The target was a stress-induced protein from Bacillaceae.

Target sequence: MKSFEELVNEQMLIMDKLLNMQTELDRYRELEEELRNRKKEQDLLSVQDDIMEMKKELNSIQNIFMQLTERVIESYQTKSSTEKIMHD

Starting minibinder sequence: SDSDIIEAIRFRRALRINLEFLRGLLAALKAALEEAEEEEDPDQPEEEEEEVQELQDFINIIEEQISKLEVLLDTFEKNPELYFFLPPQ

This is the structural model for those sequences.
Amino acid sequence: MKSFEELVNEQMLIMDKLLNMQTELDRYRELEEELRNRKKEQDLLSVQDDIMEMKKELNSIQNIFMQLTERVIESYQTKSSTEKIMHD
Amino acid sequence: SDSDIIEAIRFRRALRINLEFLRGLLAALKAALEEAEEEEDPDQPEEEEEEVQELQDFINIIEEQISKLEVLLDTFEKNPELYFFLPPQ
Repeated sequence: MKSFEELVNEQMLIMDKLLNMQTELDRYRELEEELRNRKKEQDLLSVQDDIMEMKKELNSIQNIFMQLTERVIESYQTKSSTEKIMHD
Repeated sequence: SDSDIIEAIRFRRALRINLEFLRGLLAALKAALEEAEEEEDPDQPEEEEEEVQELQDFINIIEEQISKLEVLLDTFEKNPELYFFLPPQ
């Protein structure tokens, strides 16, 4: 069973990963637009495949974040209820 | 696709829920810090300073997480197409 603090740390790492992936997708979108404007069709198709794979990975990480958010909140509510009982 | 739109809505909601949760936690931590600082007991100086420092350290961590969530939410709202929708094919 992971503690509240361990779950908070995991959430921070996931948020860092999400931010890095957002930055990388921005770079690839700019490359895609450049290749489209220069009519580099083979390179464009390759970059579009890369973007699709990056979005799939991002979606997977976003699902992990959504599940982790629920676990973090539940862990805090359980900890808070236990501490309240002990002090009362 | 409709699935991508639904996932985008769910992710934005998860960001907002987490942000509201952490802001509530931050307020509770700051209230606890104020109570610890109002406890003026010269017989317990070192133990109280350690507890105050631990509270302050955790407050700093939560504030940093709130800042990261705000950036993540802002970036998502400006470019949602980038993060949830399939590239044009």

All the structures and effects described here are predictions from a computer model, and none has been checked by experiment.

The first mutant carried E7D, in the binder's first helix, where E7 only grazed the target's N63 and M66. With this substitution, engagement with the target was predicted to be preserved. Aspartate kept the negative charge on a shorter side chain and made no lasting contact, which suggested that the glutamate's light touch had contributed little. The parent sequence stayed as it was.

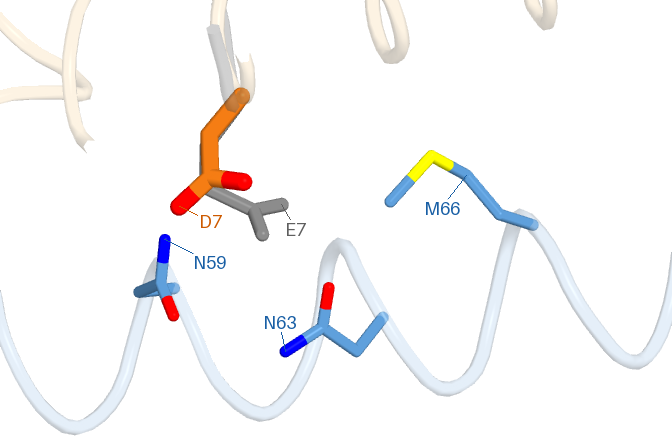
E7D near the target's N59, N63 and M66, with the old side chain in gray, the new one in orange and target residues in blue. In every panel, a dashed line is a polar contact in that particular model; the text counts only contacts that most of the models share.

Next came P87D, in the loop at the end of the binder, where the proline rested against the target's M52. This substitution improved the predicted affinity, and the mutant became the parent sequence. D87 had no steady partner on the target, so the contacts did not explain the gain. A charged side chain may simply have suited a loop position open to water.

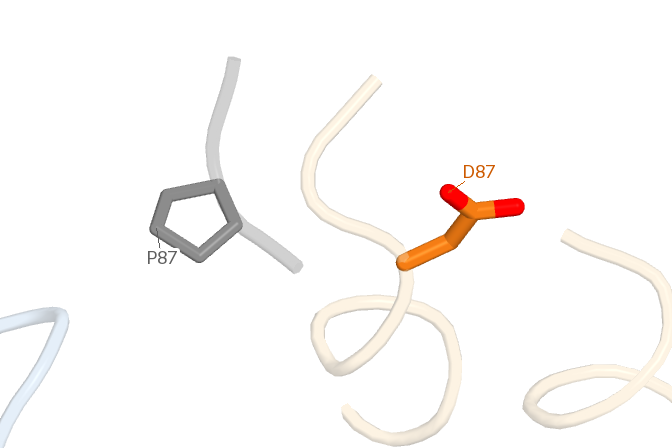
P87D, with the old binder laid onto the new pose and no target residue close enough to draw.

R10F replaced an arginine in the first helix that just brushed the target's M66. As the model saw it, this was a large loss for binding. The mutant could not be placed on the target with confidence, leaving no new contacts to interpret. A phenylalanine beside a methionine can pack well, but here a rigid ring may have been harder to accommodate than a flexible, water-loving arginine.

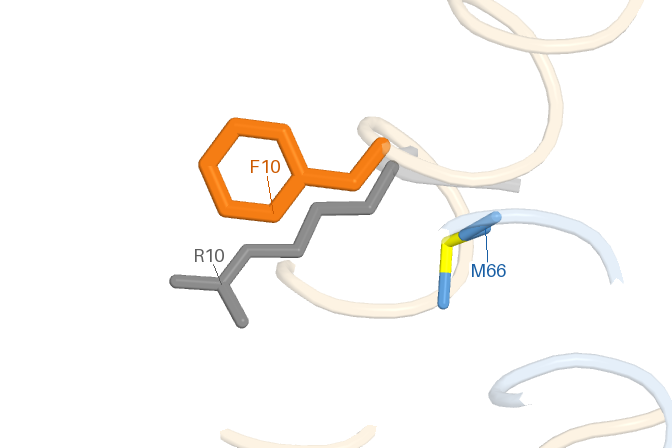
R10F beside the target's M66.

In the binder's third helix, L82 lay against the target's L25 and R29. Where L82V was made, the computed affinity slipped. The valine made only glancing contact with the target's L25, D26, R29 and K55. Valine is shorter than leucine and branches close to the backbone, so it probably lacked the reach to settle on this surface. The parent sequence kept its leucine.

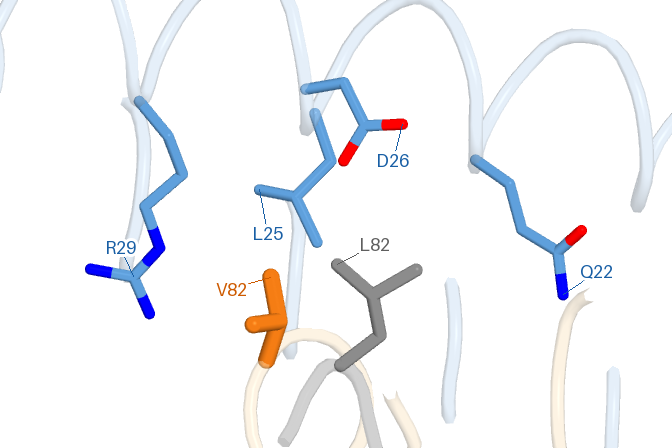
L82V with the target's Q22, L25, D26 and R29.

F58Y added a hydroxyl to a ring in the binder's second helix that sat against the target's F4. Engagement with the target was expected to be impaired, and the substitution was dropped. The tyrosine leaned on the target's E5 instead of F4. A likely reading was that the polar tip drew the ring away from a useful pairing of two nonpolar aromatic side chains.

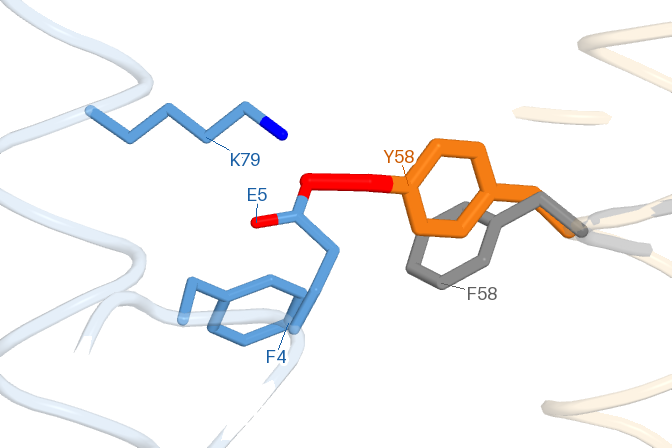
F58Y among the target's F4, E5 and K79.

F11, in the binder's first helix, nestled against the target's L18, Q62, F65 and M66. Changing it to tryptophan, F11W, weakened the predicted affinity. No reliable bound arrangement emerged, so any explanation was tentative. Tryptophan is still aromatic, but its larger double ring may have been an awkward match for a space that suited phenylalanine.

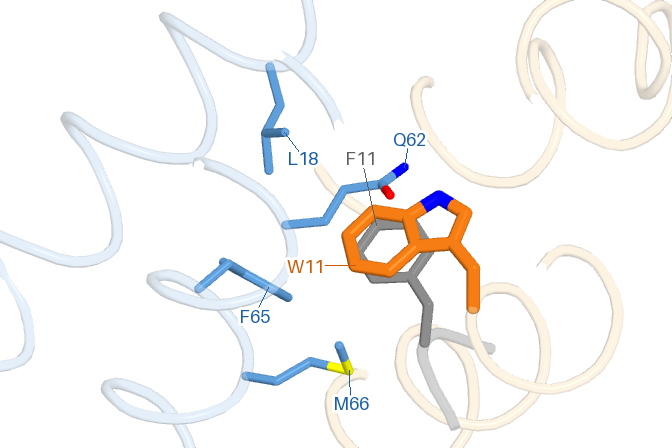
F11W with the target's L18, Q62, F65 and M66.

A14P altered the next turn of the same helix, where the small alanine touched the target's M66. In the model's view, this was a heavy loss for binding, and the position of the mutant on the target was uncertain. Proline lacks the backbone NH that a helix uses for hydrogen bonding, so it may have distorted the stretch that presented the binder's F11 and N18 to the target.

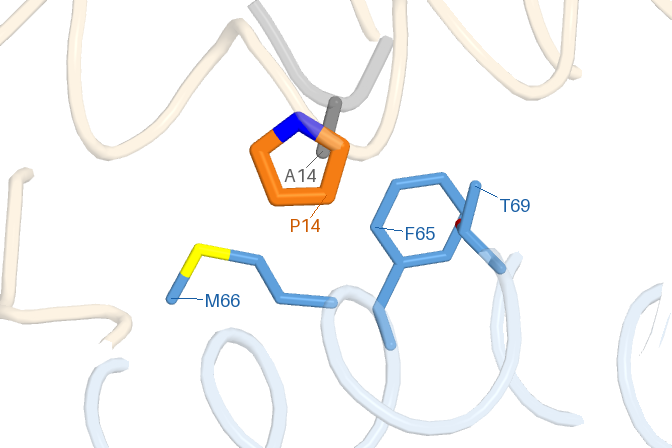
A14P near the target's F65, M66 and T69, with the mutant laid onto the earlier design's pose.

F11M returned to the phenylalanine that met the target's L18, Q62, F65 and M66. With methionine there, the computed affinity fell sharply, and the model found no convincing way to dock the binder. Methionine is hydrophobic, but it is slender and flexible. It probably could not replace the broad, flat face of a ring against this largely nonpolar patch.

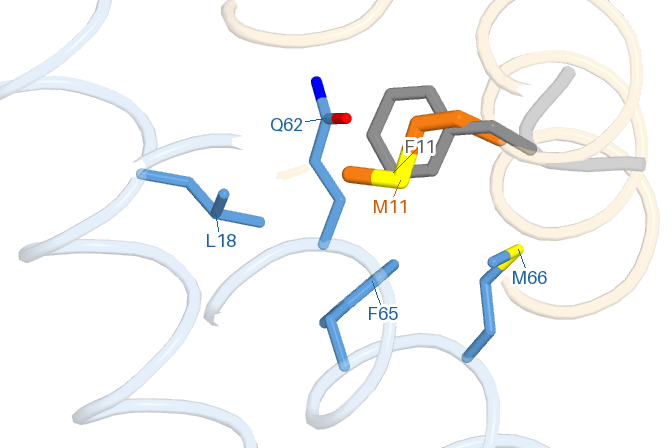
F11M alongside the target's L18, Q62, F65 and M66.

F11I offered the same group of target residues an isoleucine in place of the ring. Engagement was predicted to be severely impaired, again without a trustworthy bound structure. Isoleucine is greasy too, but short and branched. Taken together, the substitutions at this position suggested that hydrophobicity alone was not enough: both nonaromatic side chains had fared much worse than phenylalanine, while the larger aromatic one had cost less.

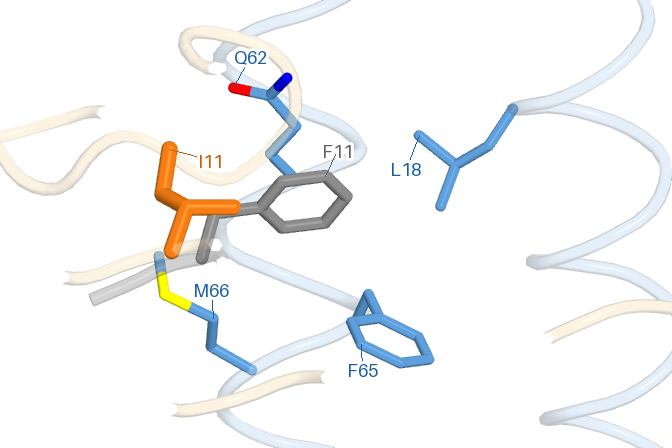
F11I near the target's L18, Q62, F65 and M66, with the mutant laid onto the earlier design's pose.

A14F put a ring where the binder's alanine had presented only a methyl group to the target's M66. This greatly weakened the predicted affinity, and the model could not settle on a complex. The helix probably ran too close to the target here to leave room for so large a side chain. The parent sequence still differed from the start only by P87D.

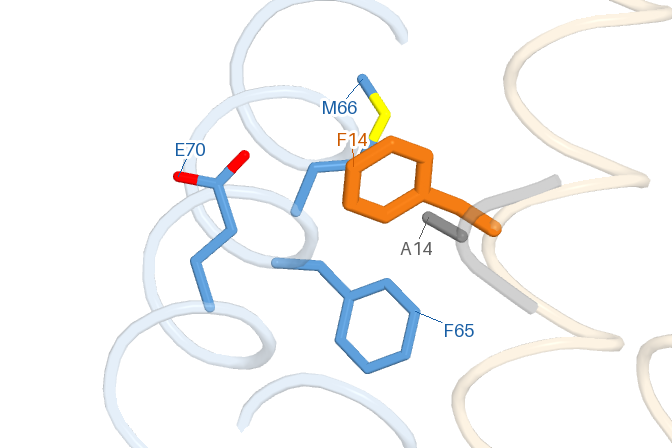
A14F with the target's F65, M66 and E70.

Farther along the first helix, A28D changed an alanine that had no regular contact with the target. By the model's reckoning, it was a large gain for binding, and this mutant became the parent sequence. D28 only skimmed the target's Y76, while elsewhere the binder's Q65 gained a hydrogen bond to the target's Q11. So light a touch hardly accounted for the size of the effect. The aspartate may have favored a slightly different seating of the helices, with the benefit appearing at a distance.

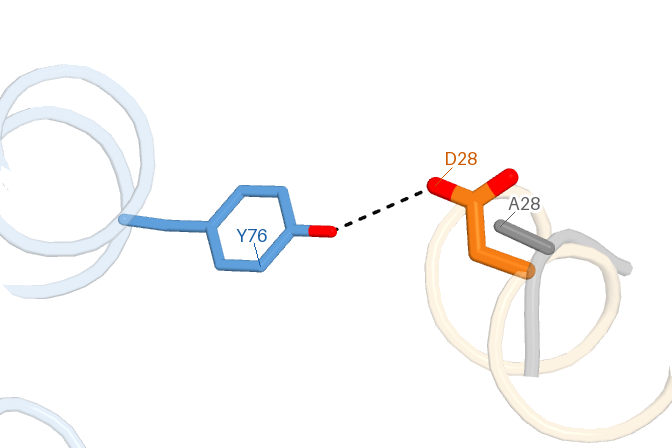
A28D beside the target's Y76.

The binder's N18, also in the first helix, hydrogen-bonded to the target's Q11 and T69 and pressed against its F65 and T69. Where N18A was made, the modelled affinity dropped. Alanine kept only faint contact with those residues, and the bond between the binder's Q65 and the target's Q11 disappeared as well. The asparagine's amide, which can both donate and accept hydrogen bonds, seemed to support a small polar network that a methyl group could not sustain. N18 was retained.

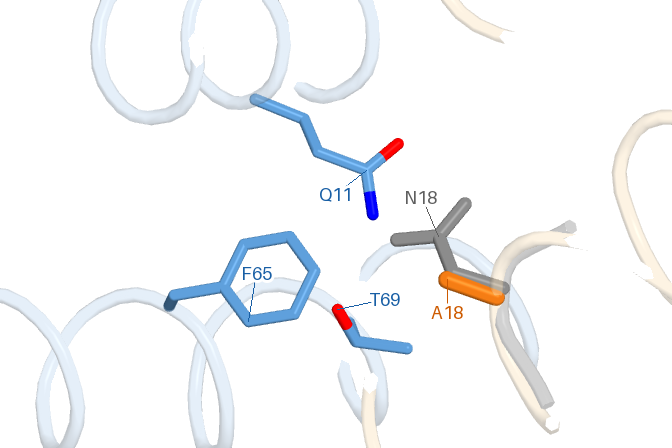
N18A with the target's Q11, F65 and T69.

A14S added a hydroxyl to the binder's alanine, which in the current parent sequence lay against both F65 and M66 of the target. Engagement was expected to be impaired. Serine still met M66 but no longer F65. The binder's Q65 picked up contact with the target's V8 but lost its hydrogen bond to Q11, and the binder's N18 lost its bond to T69. Alanine is small, nonpolar and comfortable in a helix, and serine, phenylalanine and proline each gave up at least one of those traits, which may be why none matched it.

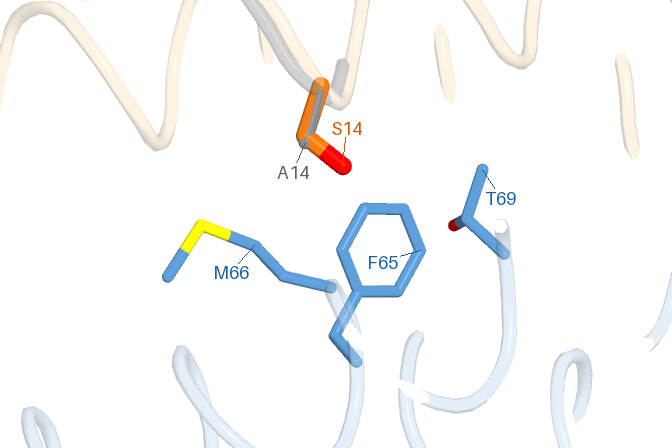
A14S near the target's F65, M66 and T69.

Back in the binder's terminal loop, L86P replaced a leucine that made only passing contact with the target's K55. The substitution improved the predicted affinity and joined A28D and P87D in the parent sequence. P86 made no consistent contact with the target, so the interface offered no direct explanation. Proline may have stiffened the loop, or it may have helped to remove a greasy side chain that had little to pack against.

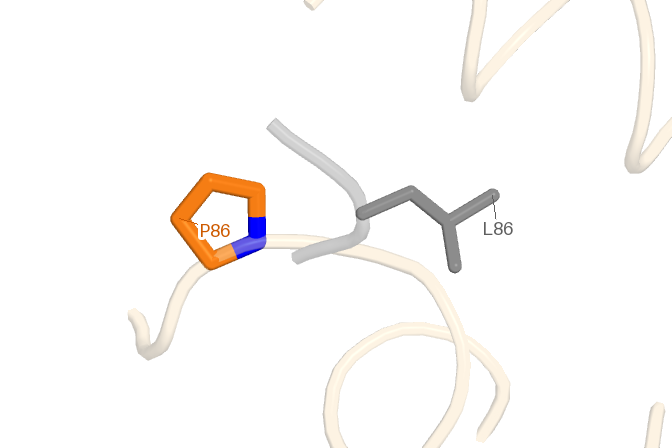
L86P, with the old binder laid onto the new pose and no target residue near enough to show.

T75R lengthened a residue in the binder's second helix, where threonine rested on the target's Q22. The model judged it a major loss for binding, and it was not kept. The arginine still touched Q22 and added hydrogen bonds to the target's T23 and the backbone of its L19, while the binder's D28 formed one with the target's Y76. However, the binder's N18 lost its bond to T69, and its E64 and K68 both came away from the target's M12. Fitting in the long side chain may have shifted the binder, gaining bonds at the edges at the expense of more valuable central contacts.

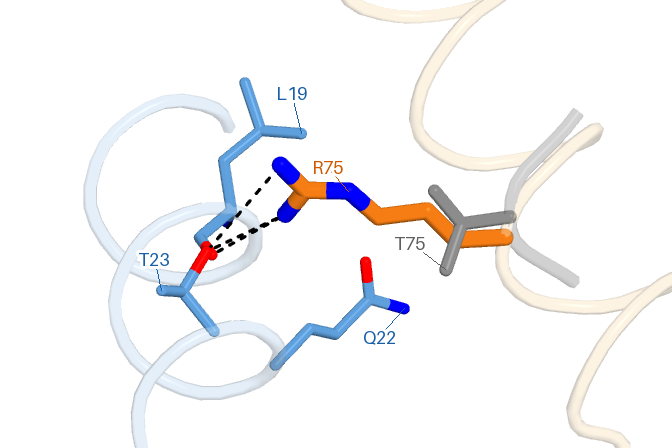
T75R with the target's L19, Q22 and T23.

F11W was then tested on the updated parent sequence, in which the binder's F11 sat against the target's L18, Q62 and F65. The computed affinity slipped, and phenylalanine stayed. This time a bound structure could be read: tryptophan kept those partners and reached M66 too. The binder also gained hydrogen bonds from D28 to the target's Y76 and from its Y83 backbone to K55, along with contact between P86 and the target's Q48. Yet its A14 left the target's F65, and its N18 again lost the bond to T69. The larger ring probably eased the neighboring turns of the helix out of place, and the extra contacts did not compensate.

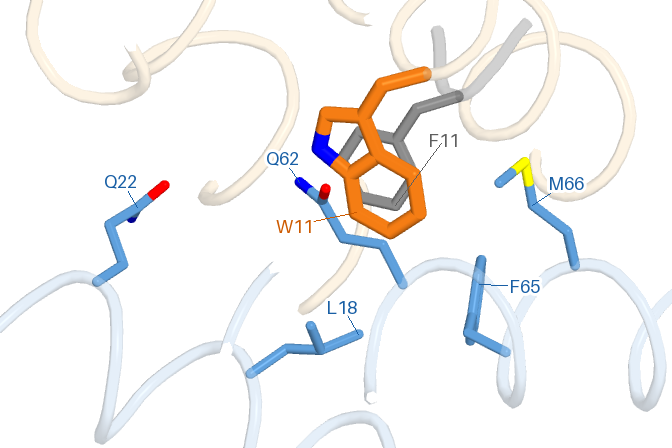
F11W among the target's L18, Q22, Q62, F65 and M66.

The best design overall carried A28D, L86P and P87D. It was predicted to bind far better than the starting minibinder, and its interface was modelled with confidence.

Final sequence: SDSDIIEAIRFRRALRINLEFLRGLLADLKAALEEAEEEEDPDQPEEEEEEVQELQDFINIIEEQISKLEVLLDTFEKNPELYFFPDPQ

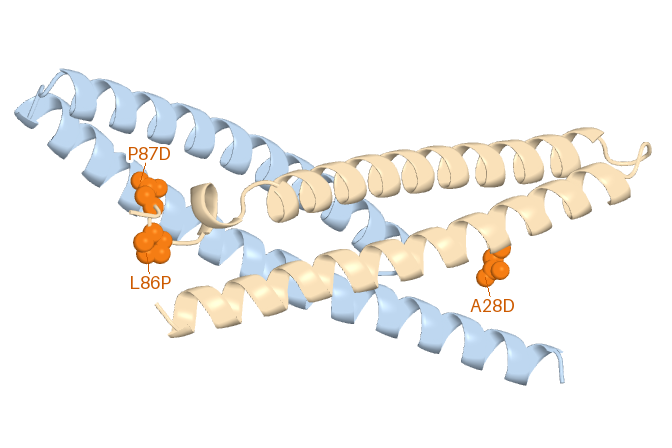
The final complex, with the target in pale blue, the binder in pale orange and the side chains that differ from the start as orange spheres.

The predictions favored a binder that fitted closely along this target's helices. On the binder's first helix, that meant phenylalanine at position 11 against the target's L18, Q62 and F65, alanine at 14 against F65 and M66, and asparagine at 18 bonding to Q11 and T69. The binder's F21 and L25 covered the target's F4 and Y76, although neither was varied.

On the second helix, the model preferred phenylalanine to tyrosine at 58, by the target's F4, and a compact threonine to arginine at 75, by Q22. Between them, and also untested, the binder's Q65 bonded to the target's Q11 and V8 backbone, K68 formed a salt bridge with D16, and L69, V71 and L72 together covered the nonpolar surface around the target's M15, L18 and L19. In the third helix, leucine served better than valine at 82.

The predictions argued against resizing the ring at 11, putting bulk, polarity or proline at 14, removing the amide at 18, or placing phenylalanine at 10. They also disfavored new peripheral bonds that came at the cost of the central fit. The favored changes were aspartate at 28 and 87 and proline at 86, all at positions with little or no target contact in the final design.